The target is a type II toxin-antitoxin system RelE/ParE family toxin from Nitrospirota.

Target sequence: MERGDLAFHPKASEEYIEALGWYAQCGEHLGQGFEQEIDRSLRLIADSPERWPHHEPHHRRILVRRFPYVIVYFLQGAKVWIVAIAHGHRKPGYWRSRTVPI

Starting antibody Fv, numbered sequentially along each chain: VH: EVQLVESGGGLVQPGGSLRLSCVASGLTFSSNYMSWVRQAPGKGLEWVSAISPFTNITYYSDSVKGRFTISRDSSMNTLYLQMDSLRVEDTAVYFCARLPRGLFARYLDQNPQDYYWGQGTLVTVSS VL: QSVVTQPPSVSAAPGQKVTISCSGGSFNFDSSFVSWYQQLPGTAPKLLIYDNNKRRSGIPDRFSGSKSGTSATLDITGLQTGDEADYYCGTWDSSLGVWVFGGGTKLTVL

This is the structural model for those sequences.
Amino acid sequence: MERGDLAFHPKASEEYIEALGWYAQCGEHLGQGFEQEIDRSLRLIADSPERWPHHEPHHRRILVRRFPYVIVYFLQGAKVWIVAIAHGHRKPGYWRSRTVPI
Amino acid sequence: EVQLVESGGGLVQPGGSLRLSCVASGLTFSSNYMSWVRQAPGKGLEWVSAISPFTNITYYSDSVKGRFTISRDSSMNTLYLQMDSLRVEDTAVYFCARLPRGLFARYLDQNPQDYYWGQGTLVTVSS
Amino acid sequence: QSVVTQPPSVSAAPGQKVTISCSGGSFNFDSSFVSWYQQLPGTAPKLLIYDNNKRRSGIPDRFSGSKSGTSATLDITGLQTGDEADYYCGTWDSSLGVWVFGGGTKLTVL
Repeated sequence: MERGDLAFHPKASEEYIEALGWYAQCGEHLGQGFEQEIDRSLRLIADSPERWPHHEPHHRRILVRRFPYVIVYFLQGAKVWIVAIAHGHRKPGYWRSRTVPI
Repeated sequence: EVQLVESGGGLVQPGGSLRLSCVASGLTFSSNYMSWVRQAPGKGLEWVSAISPFTNITYYSDSVKGRFTISRDSSMNTLYLQMDSLRVEDTAVYFCARLPRGLFARYLDQNPQDYYWGQGTLVTVSS
Repeated sequence: QSVVTQPPSVSAAPGQKVTISCSGGSFNFDSSFVSWYQQLPGTAPKLLIYDNNKRRSGIPDRFSGSKSGTSATLDITGLQTGDEADYYCGTWDSSLGVWVFGGGTKLTVL
């Protein structure tokens, strides 16, 4: 099993922080749960980056447990790029314009 | 350079209260996971509590849950530990520390010299 | 219950190698990232290794970490008398929402 370095697109980081703030305002346990489920999903990606569904030419996604979010990422050599922490009600593919350093 | 300085330790009777403070320079608390870790005399390290970056999400060890409250004041760049209903077994040196944790936090700050500990403040709970 | 086990002590002569183990049968090391800390007598702990095998800036390469399955190790080669300290492993247990330290290992350089 190969573990690549994870990297975050700045807009994916912003999406995570905004969502976390939202759930924390809704309740302390929801904030804790969201933080834990995102971290769990990121570790699953890091452990098995090629396991998860591939619906775009370069992008893969994993559903976050308990929360209506999808983590969108792609592989670039040994590096795993997290490009979106996407709420399920967002337009499909809205993150496609997000570019990363080559 | 990162520097963490704890204060507020002292001698207190069982059932009493203390408030510990940790002031940082070179590190912004609001963007970092921060923890309190304690060490009883002659014993190992025991994690006490943590607070998440950007929010008020807190975590506690079972030994302190319901008695201790971690918080931060971002405008003062200060971390707090309010300790209530103190017991003799809470006697320890209390450290303020930034501990590595979570893949998101690892991405945000890949500068390991920022994973510092303060020098500690002694809390003694005794009659 | 998150129990992380370390040998209580190890010893070796100057110039030799020691290996300090860290294992937690009850928590999931497969998805965790392990950190290693050095605590010199009378001082605060200091981070040596993060993310299983990455050295903190300024730590000599004679300190190395690795992780395999439910076990992690800290290797120290070229032992020096200044390495005599307590060593702790630590990790975040995301399933329990707690940070866990090993019980610590006292290194004696003879």

All structures and binding effects here come from computation rather than measurement.

## Step 1

Heavy-chain R101K changes a residue salt-bridged to target E35, and light-chain F33S removes a ring that grazes target R3. The variant shows no real change in predicted affinity, so the starting design remains the running best. K101 keeps the salt bridge, suggesting that either positive side chain serves, while S33 makes no lasting contact.

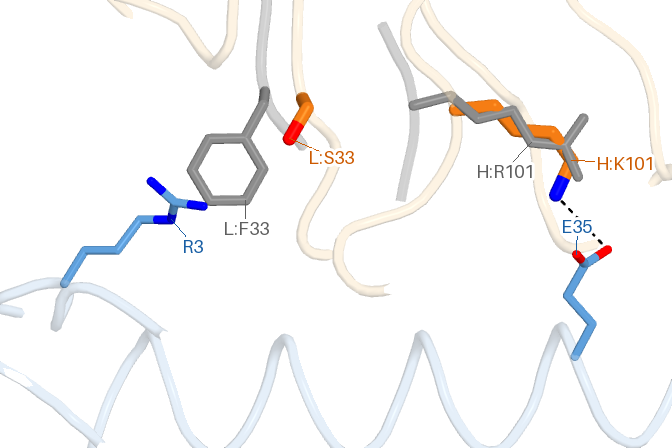
Heavy-chain R101K and light-chain F33S with target R3 and E35; in close-ups, old side chains are gray, new ones orange and target residues blue. Only one of the repeated predictions is pictured each time, with dashes for its possible hydrogen bonds; the description keeps to bonds found in a majority of the models.

## Step 2

Heavy-chain Y59S removes a tyrosine that lies against target Q32 and E35 and hydrogen-bonds to E35. Heavy-chain F104W enlarges a ring resting on target F8, S13, Y16 and I17. The variant is predicted to bind about as tightly as the running best and is not kept. S59 loses contact, and W104 touches only S13 and I17. The antibody docks differently, which makes either mutation hard to judge.

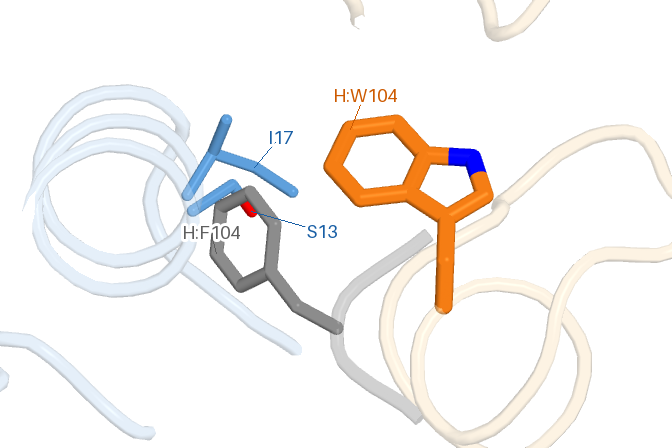
Heavy-chain F104W with target S13 and I17, the old binder laid onto the new pose.

## Step 3

Heavy-chain G102A adds a methyl group where glycine brushes target D39. Light-chain S31N replaces a serine that rests on target R43 and forms a backbone hydrogen bond with it. The predicted outcome is essentially unchanged affinity, and neither is kept. A102 packs on D39 and N31 retains the hydrogen bond, while neighboring contacts are traded, apparently evenly.

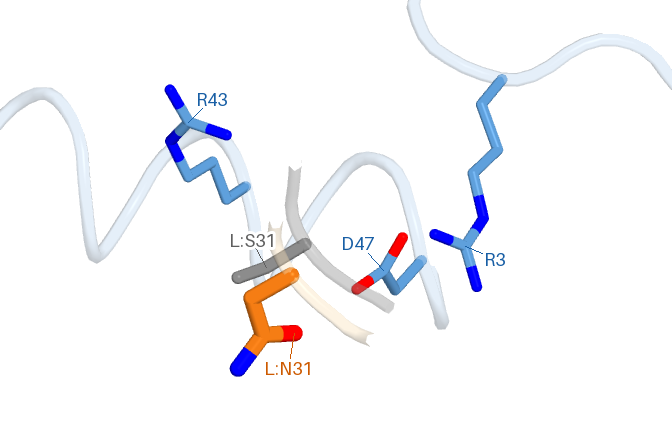
Light-chain S31N with target R3, R43 and D47.

## Step 4

Heavy-chain I57W enlarges a side chain nestled against target L20, A24, G31 and Q32. Heavy-chain T58H replaces a threonine hydrogen-bonded to target E28 and, through backbone, Q32. The pair makes predicted binding weaker and is dropped. The pose shifts, W57 moves onto A24, G27 and E28, and H58 loses contact. Tryptophan may be too bulky here, though the lost hydrogen bonds could also be responsible.

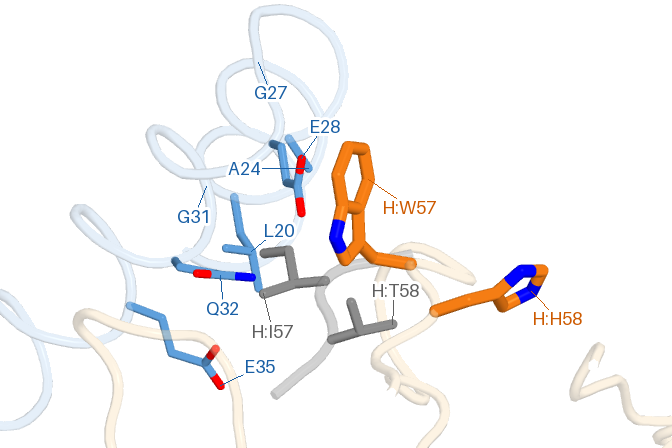
Heavy-chain I57W and T58H with target L20, A24, G27, E28, G31, Q32 and E35.

## Step 5

Heavy-chain S52R replaces a small hydrogen-bond partner of target E35, while heavy-chain I57L reshapes the side chain on target L20, A24, G31 and Q32. The variant shows a loss in predicted affinity and is set aside. No reliable docking emerges, so contacts cannot explain it. Arginine complements glutamate in charge but may not fit in a serine's space.

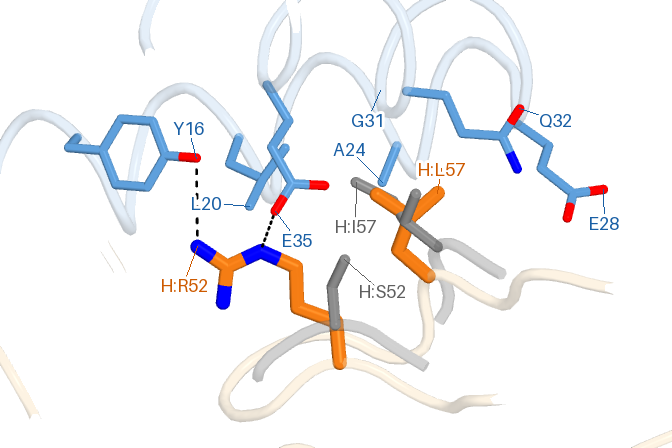
Heavy-chain S52R and I57L with target Y16, L20, A24, E28, G31, Q32 and E35.

## Step 6

Heavy-chain Y33R replaces a tyrosine that packs on and hydrogen-bonds to target E35. It comes with heavy-chain I57W, at the contact with target L20 and its neighbors. The variant is predicted to bind far less tightly than the running best and is discarded. Its placement is uncertain, leaving the cause open, though tryptophan at 57 is again a suspect.

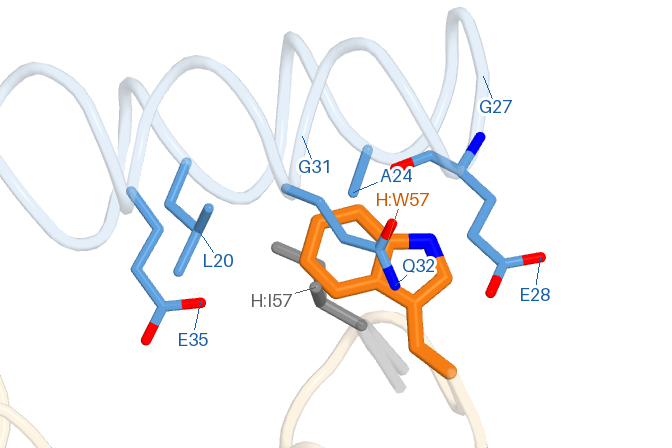
Heavy-chain I57W with target L20, A24, G27, E28, G31, Q32 and E35.

## Step 7

Heavy-chain Y33L removes the same tyrosine from target E35, and light-chain S94D puts a charge on a hydrogen-bond partner of target R43. The predicted outcome is a loss of affinity, so neither stays. L33 makes no lasting contact. D94 forms a salt bridge with R43 but also sits near target D39, where repulsion may offset the gain.

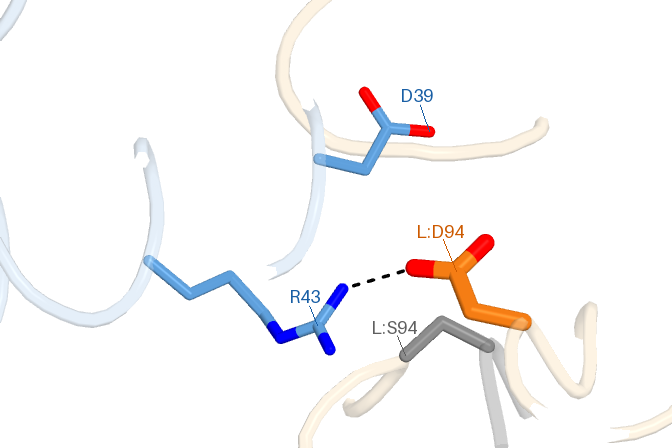
Light-chain S94D with target D39 and R43.

## Step 8

Heavy-chain T55L changes a threonine resting on target L20. Heavy-chain L103I alters a leucine that packs on target L6, L42 and R43 and has a backbone hydrogen bond to D39. Together they make predicted binding much weaker and are dropped. With no dependable model of the complex, the loss cannot be traced to either.

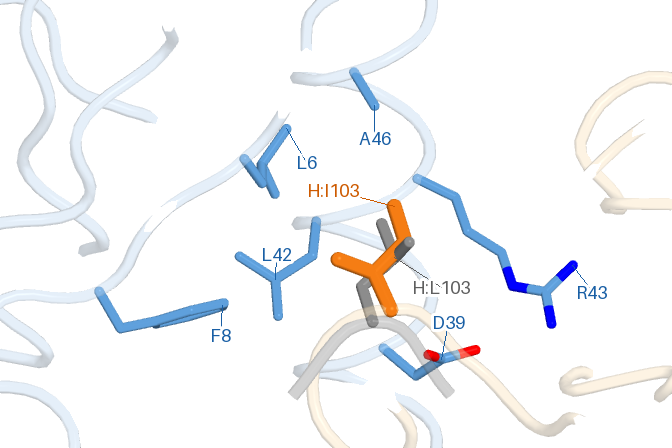
Heavy-chain L103I with target L6, F8, D39, L42, R43 and A46.

## Step 9

Heavy-chain F104M replaces the ring on target F8, S13, Y16 and I17, and light-chain F33Q removes the faint touch on target R3. Predicted affinity hardly changes, and the running best stands. Q33 makes no steady contact. M104 lies on target F8, Y16, I38 and L42, while heavy-chain L108 takes up Y16 and I17. This hydrophobic patch seems to accept several arrangements.

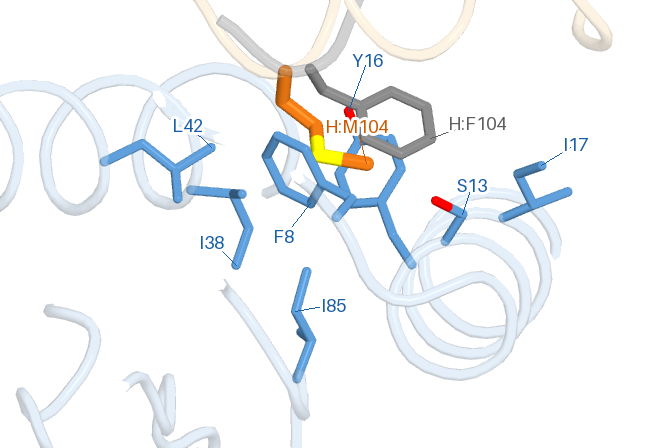
Heavy-chain F104M with target F8, S13, Y16, I17, I38, L42 and I85.

## Step 10

Heavy-chain P53Y replaces a proline with no steady target contact, while heavy-chain I57W again alters the contact around target L20 and G31. The variant is expected to bind far less tightly than the running best and is not kept. It has no trustworthy pose. Losing proline may reshape the loop, but all three variants carrying W57 have fared poorly.

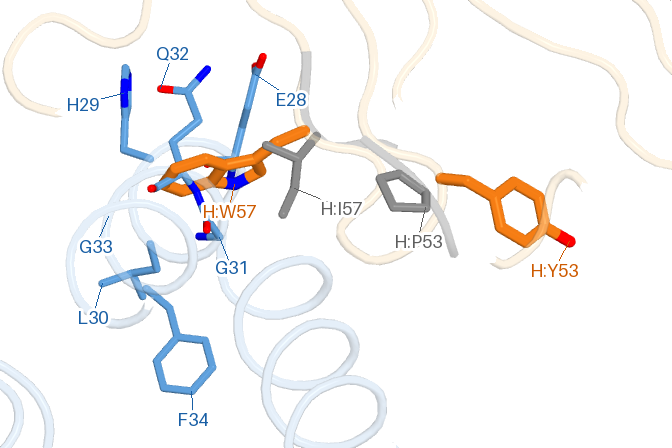
Heavy-chain P53Y and I57W laid onto the earlier design's pose, with target E28 through F34.

## Step 11

Heavy-chain G102R puts a long, positive side chain at the glancing contact with target D39. Light-chain N52V changes a residue with no regular target contact. The predicted outcome is lower affinity, and both are dropped. V52 stays out of contact. R102 packs on D39 but approaches target R43, and heavy-chain L103 and Y107 lose hydrogen bonds. Repulsion between the arginines is a plausible cause.

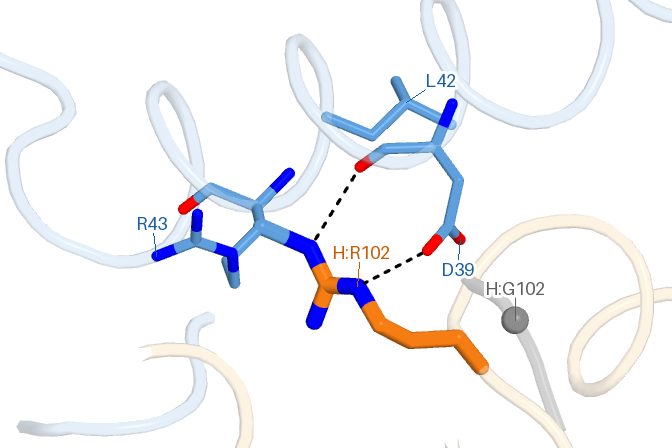
Heavy-chain G102R with target D39, L42 and R43.

## Step 12

Heavy-chain G102M offers a long, uncharged side chain beside target D39, and light-chain S31I replaces the serine on target R43. The pair makes predicted binding stronger and becomes the running best. M102 packs on target E35 and D39, and I31 on target L44 and D47. Heavy-chain R101 trades its E35 salt bridge for a backbone hydrogen bond with R43. Added packing probably helps, though the two contributions cannot be separated.

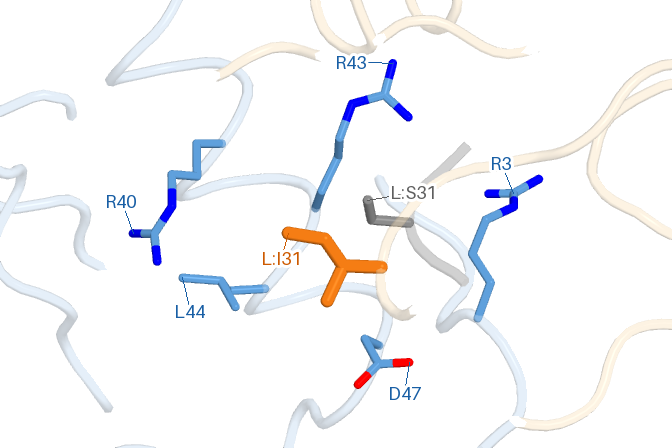
Light-chain S31I with target R3, R40, R43, L44 and D47.

## Step 13

Heavy-chain F104S removes the ring on target F8, S13, Y16 and I17, while heavy-chain Y107I replaces a tyrosine on target L6 and F8. Predicted affinity is about level with the running best, so neither is kept. S104 touches target Y16 and D39, and I107 covers F8, S13, Y16 and L42. Isoleucine appears to fill the space that phenylalanine vacates.

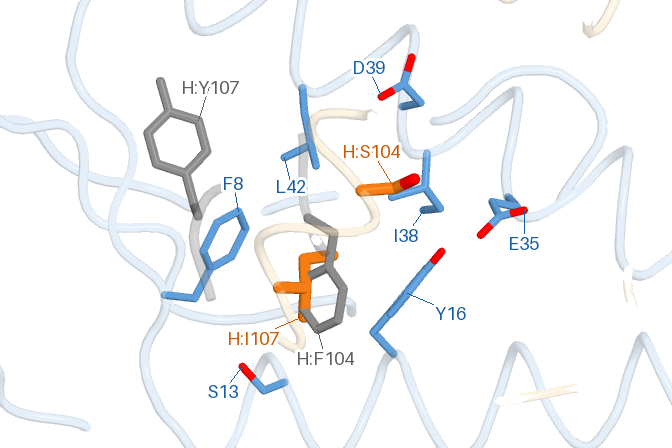
Heavy-chain F104S and Y107I with target F8, S13, Y16, E35, I38, D39 and L42.

## Step 14

Heavy-chain Y33R again replaces the tyrosine on target E35, now alongside heavy-chain F104L at the patch around target F8 and Y16. The variant is predicted to bind less tightly than the running best and is set aside. R33 forms a salt bridge with E35, and L104 packs on F8, Y16 and L42. These contacts do not explain the loss, but position 104 has tolerated other changes, so suspicion falls on Y33R.

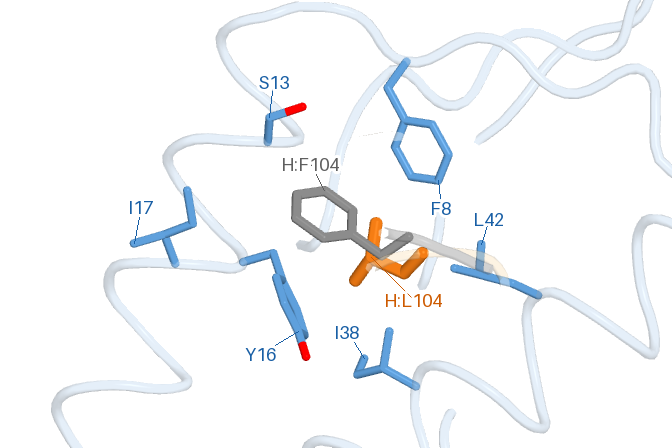
Heavy-chain F104L with target F8, S13, Y16, I17, I38 and L42.

## Step 15

Heavy-chain I57L reshapes the side chain on target L20, A24, G31 and Q32. Heavy-chain Y59F removes the hydroxyl from a tyrosine that rests on target Q32 and Q36 and hydrogen-bonds to E35. The predicted outcome is a large loss of affinity, and both are dropped. L57 slips off L20 and A24, F59 retains only Q32, and heavy-chain S52 also loses its E35 bond. Since Y59S was tolerated in step 2, albeit in another pose, leucine's shape may matter as much as the hydroxyl.

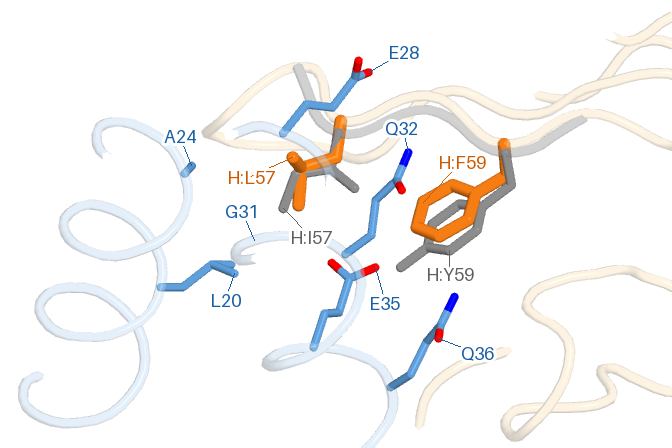
Heavy-chain I57L and Y59F with target L20, A24, E28, G31, Q32, E35 and Q36.

## Step 16

Heavy-chain T55Y enlarges the residue on target L20, and heavy-chain L103I revisits the contact with target L6, D39, L42 and R43. The pair strengthens predicted binding and joins the running best. I103 keeps leucine's contacts, while Y55 lies along target I17, L20, G21 and A24 and hydrogen-bonds to the I17 backbone. A flat ring likely suits a helix face left open by glycine and alanine. The contrast with step 8 also points to tyrosine, although the background has changed.

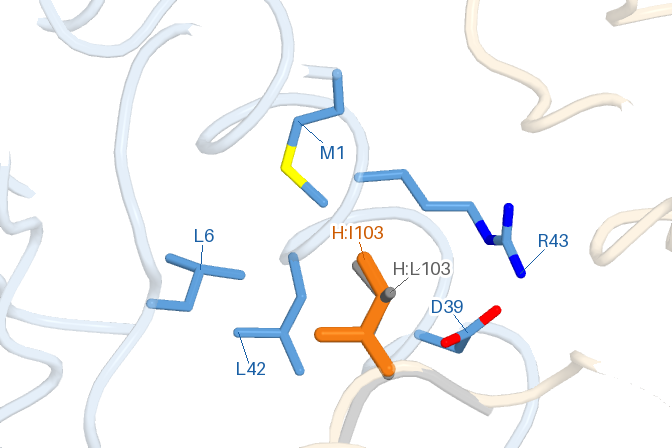
Heavy-chain L103I with target M1, L6, D39, L42 and R43.

## Step 17

Heavy-chain Y107I replaces a tyrosine that now packs on target L6 and F8 and hydrogen-bonds to the L6 backbone. Light-chain N28D adds a negative charge at a position without steady contact. The variant shows a gain in predicted affinity, and both are carried forward. I107 packs on target F8, S13 and Y16, and D28 forms a salt bridge and a backbone hydrogen bond with target R43. Heavy-chain R101 now pairs with target D39, and M102 moves onto target L6 and L42. Better charge pairing and repacking may both contribute.

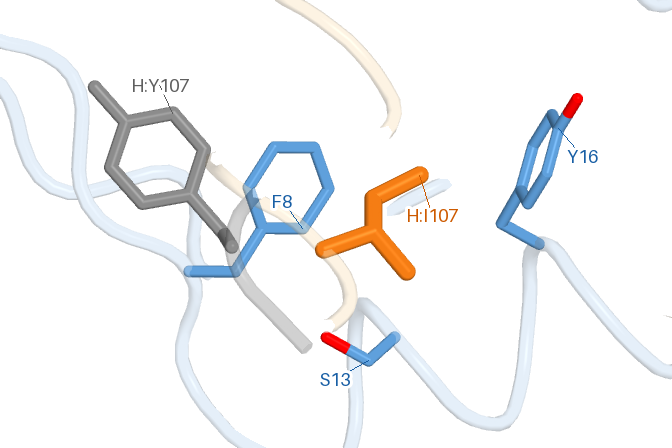
Heavy-chain Y107I with target F8, S13 and Y16, the old binder laid onto the new pose.

## Step 18

Heavy-chain F54N removes a ring lying on target Y16, I17 and L20, and light-chain N53E changes a residue that skims target E2. The variant is predicted to bind less tightly than the running best and is not kept. E53 makes no lasting contact, N54 touches only L20, and the new heavy-chain R101 and M102 contacts disappear. Lost hydrophobic packing probably outweighs the polar contacts gained elsewhere.

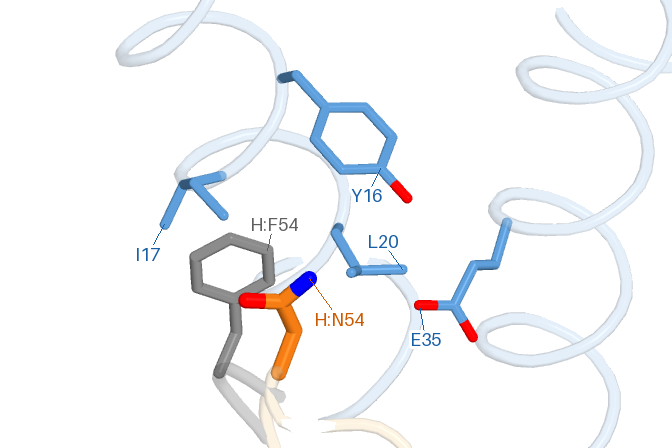
Heavy-chain F54N with target Y16, I17, L20 and E35.

## What the target wants

The overall best design comes from step 17 and carries heavy-chain T55Y, G102M, L103I and Y107I with light-chain N28D and S31I. It is predicted to bind far more tightly than the start, with a confidently modelled interface.

Final sequence: VH: EVQLVESGGGLVQPGGSLRLSCVASGLTFSSNYMSWVRQAPGKGLEWVSAISPFYNITYYSDSVKGRFTISRDSSMNTLYLQMDSLRVEDTAVYFCARLPRMIFARILDQNPQDYYWGQGTLVTVSS VL: QSVVTQPPSVSAAPGQKVTISCSGGSFDFDISFVSWYQQLPGTAPKLLIYDNNKRRSGIPDRFSGSKSGTSATLDITGLQTGDEADYYCGTWDSSLGVWVFGGGTKLTVL

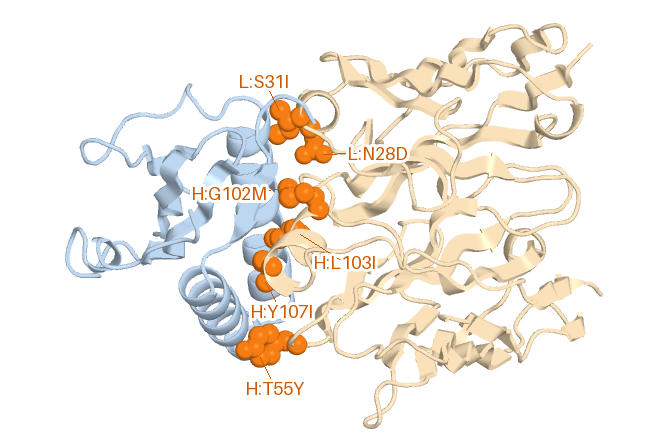
The final complex, with the target pale blue, the binder pale orange and side chains that differ from the start as orange spheres.

The predictions favor broad hydrophobic coverage: rings at heavy-chain 54 and 55 over target Y16 to A24, isoleucine at heavy-chain 57 on L20, G31 and Q32, and aliphatic side chains at heavy-chain 102, 103 and 107 across target L6, F8, Y16 and L42. Light-chain I31 extends this to target L44, while heavy-chain 104 is comparatively forgiving.

Around that packing, they favor hydrogen bonds from heavy-chain S52 and Y59 to target E35, and from heavy-chain T58 to target E28. The salt bridges join heavy-chain R101 to target D39, light-chain D28 to target R43, and heavy-chain R106 and light-chain K54 to target D5.

Because mutations came in pairs, the cautions are inferences. The predictions disfavor tryptophan or leucine at heavy-chain 57, replacing heavy-chain Y33 or F54, and arginine at heavy-chain 52. Target D39 and R43 lie close together, so a charge placed near one should stay clear of the other.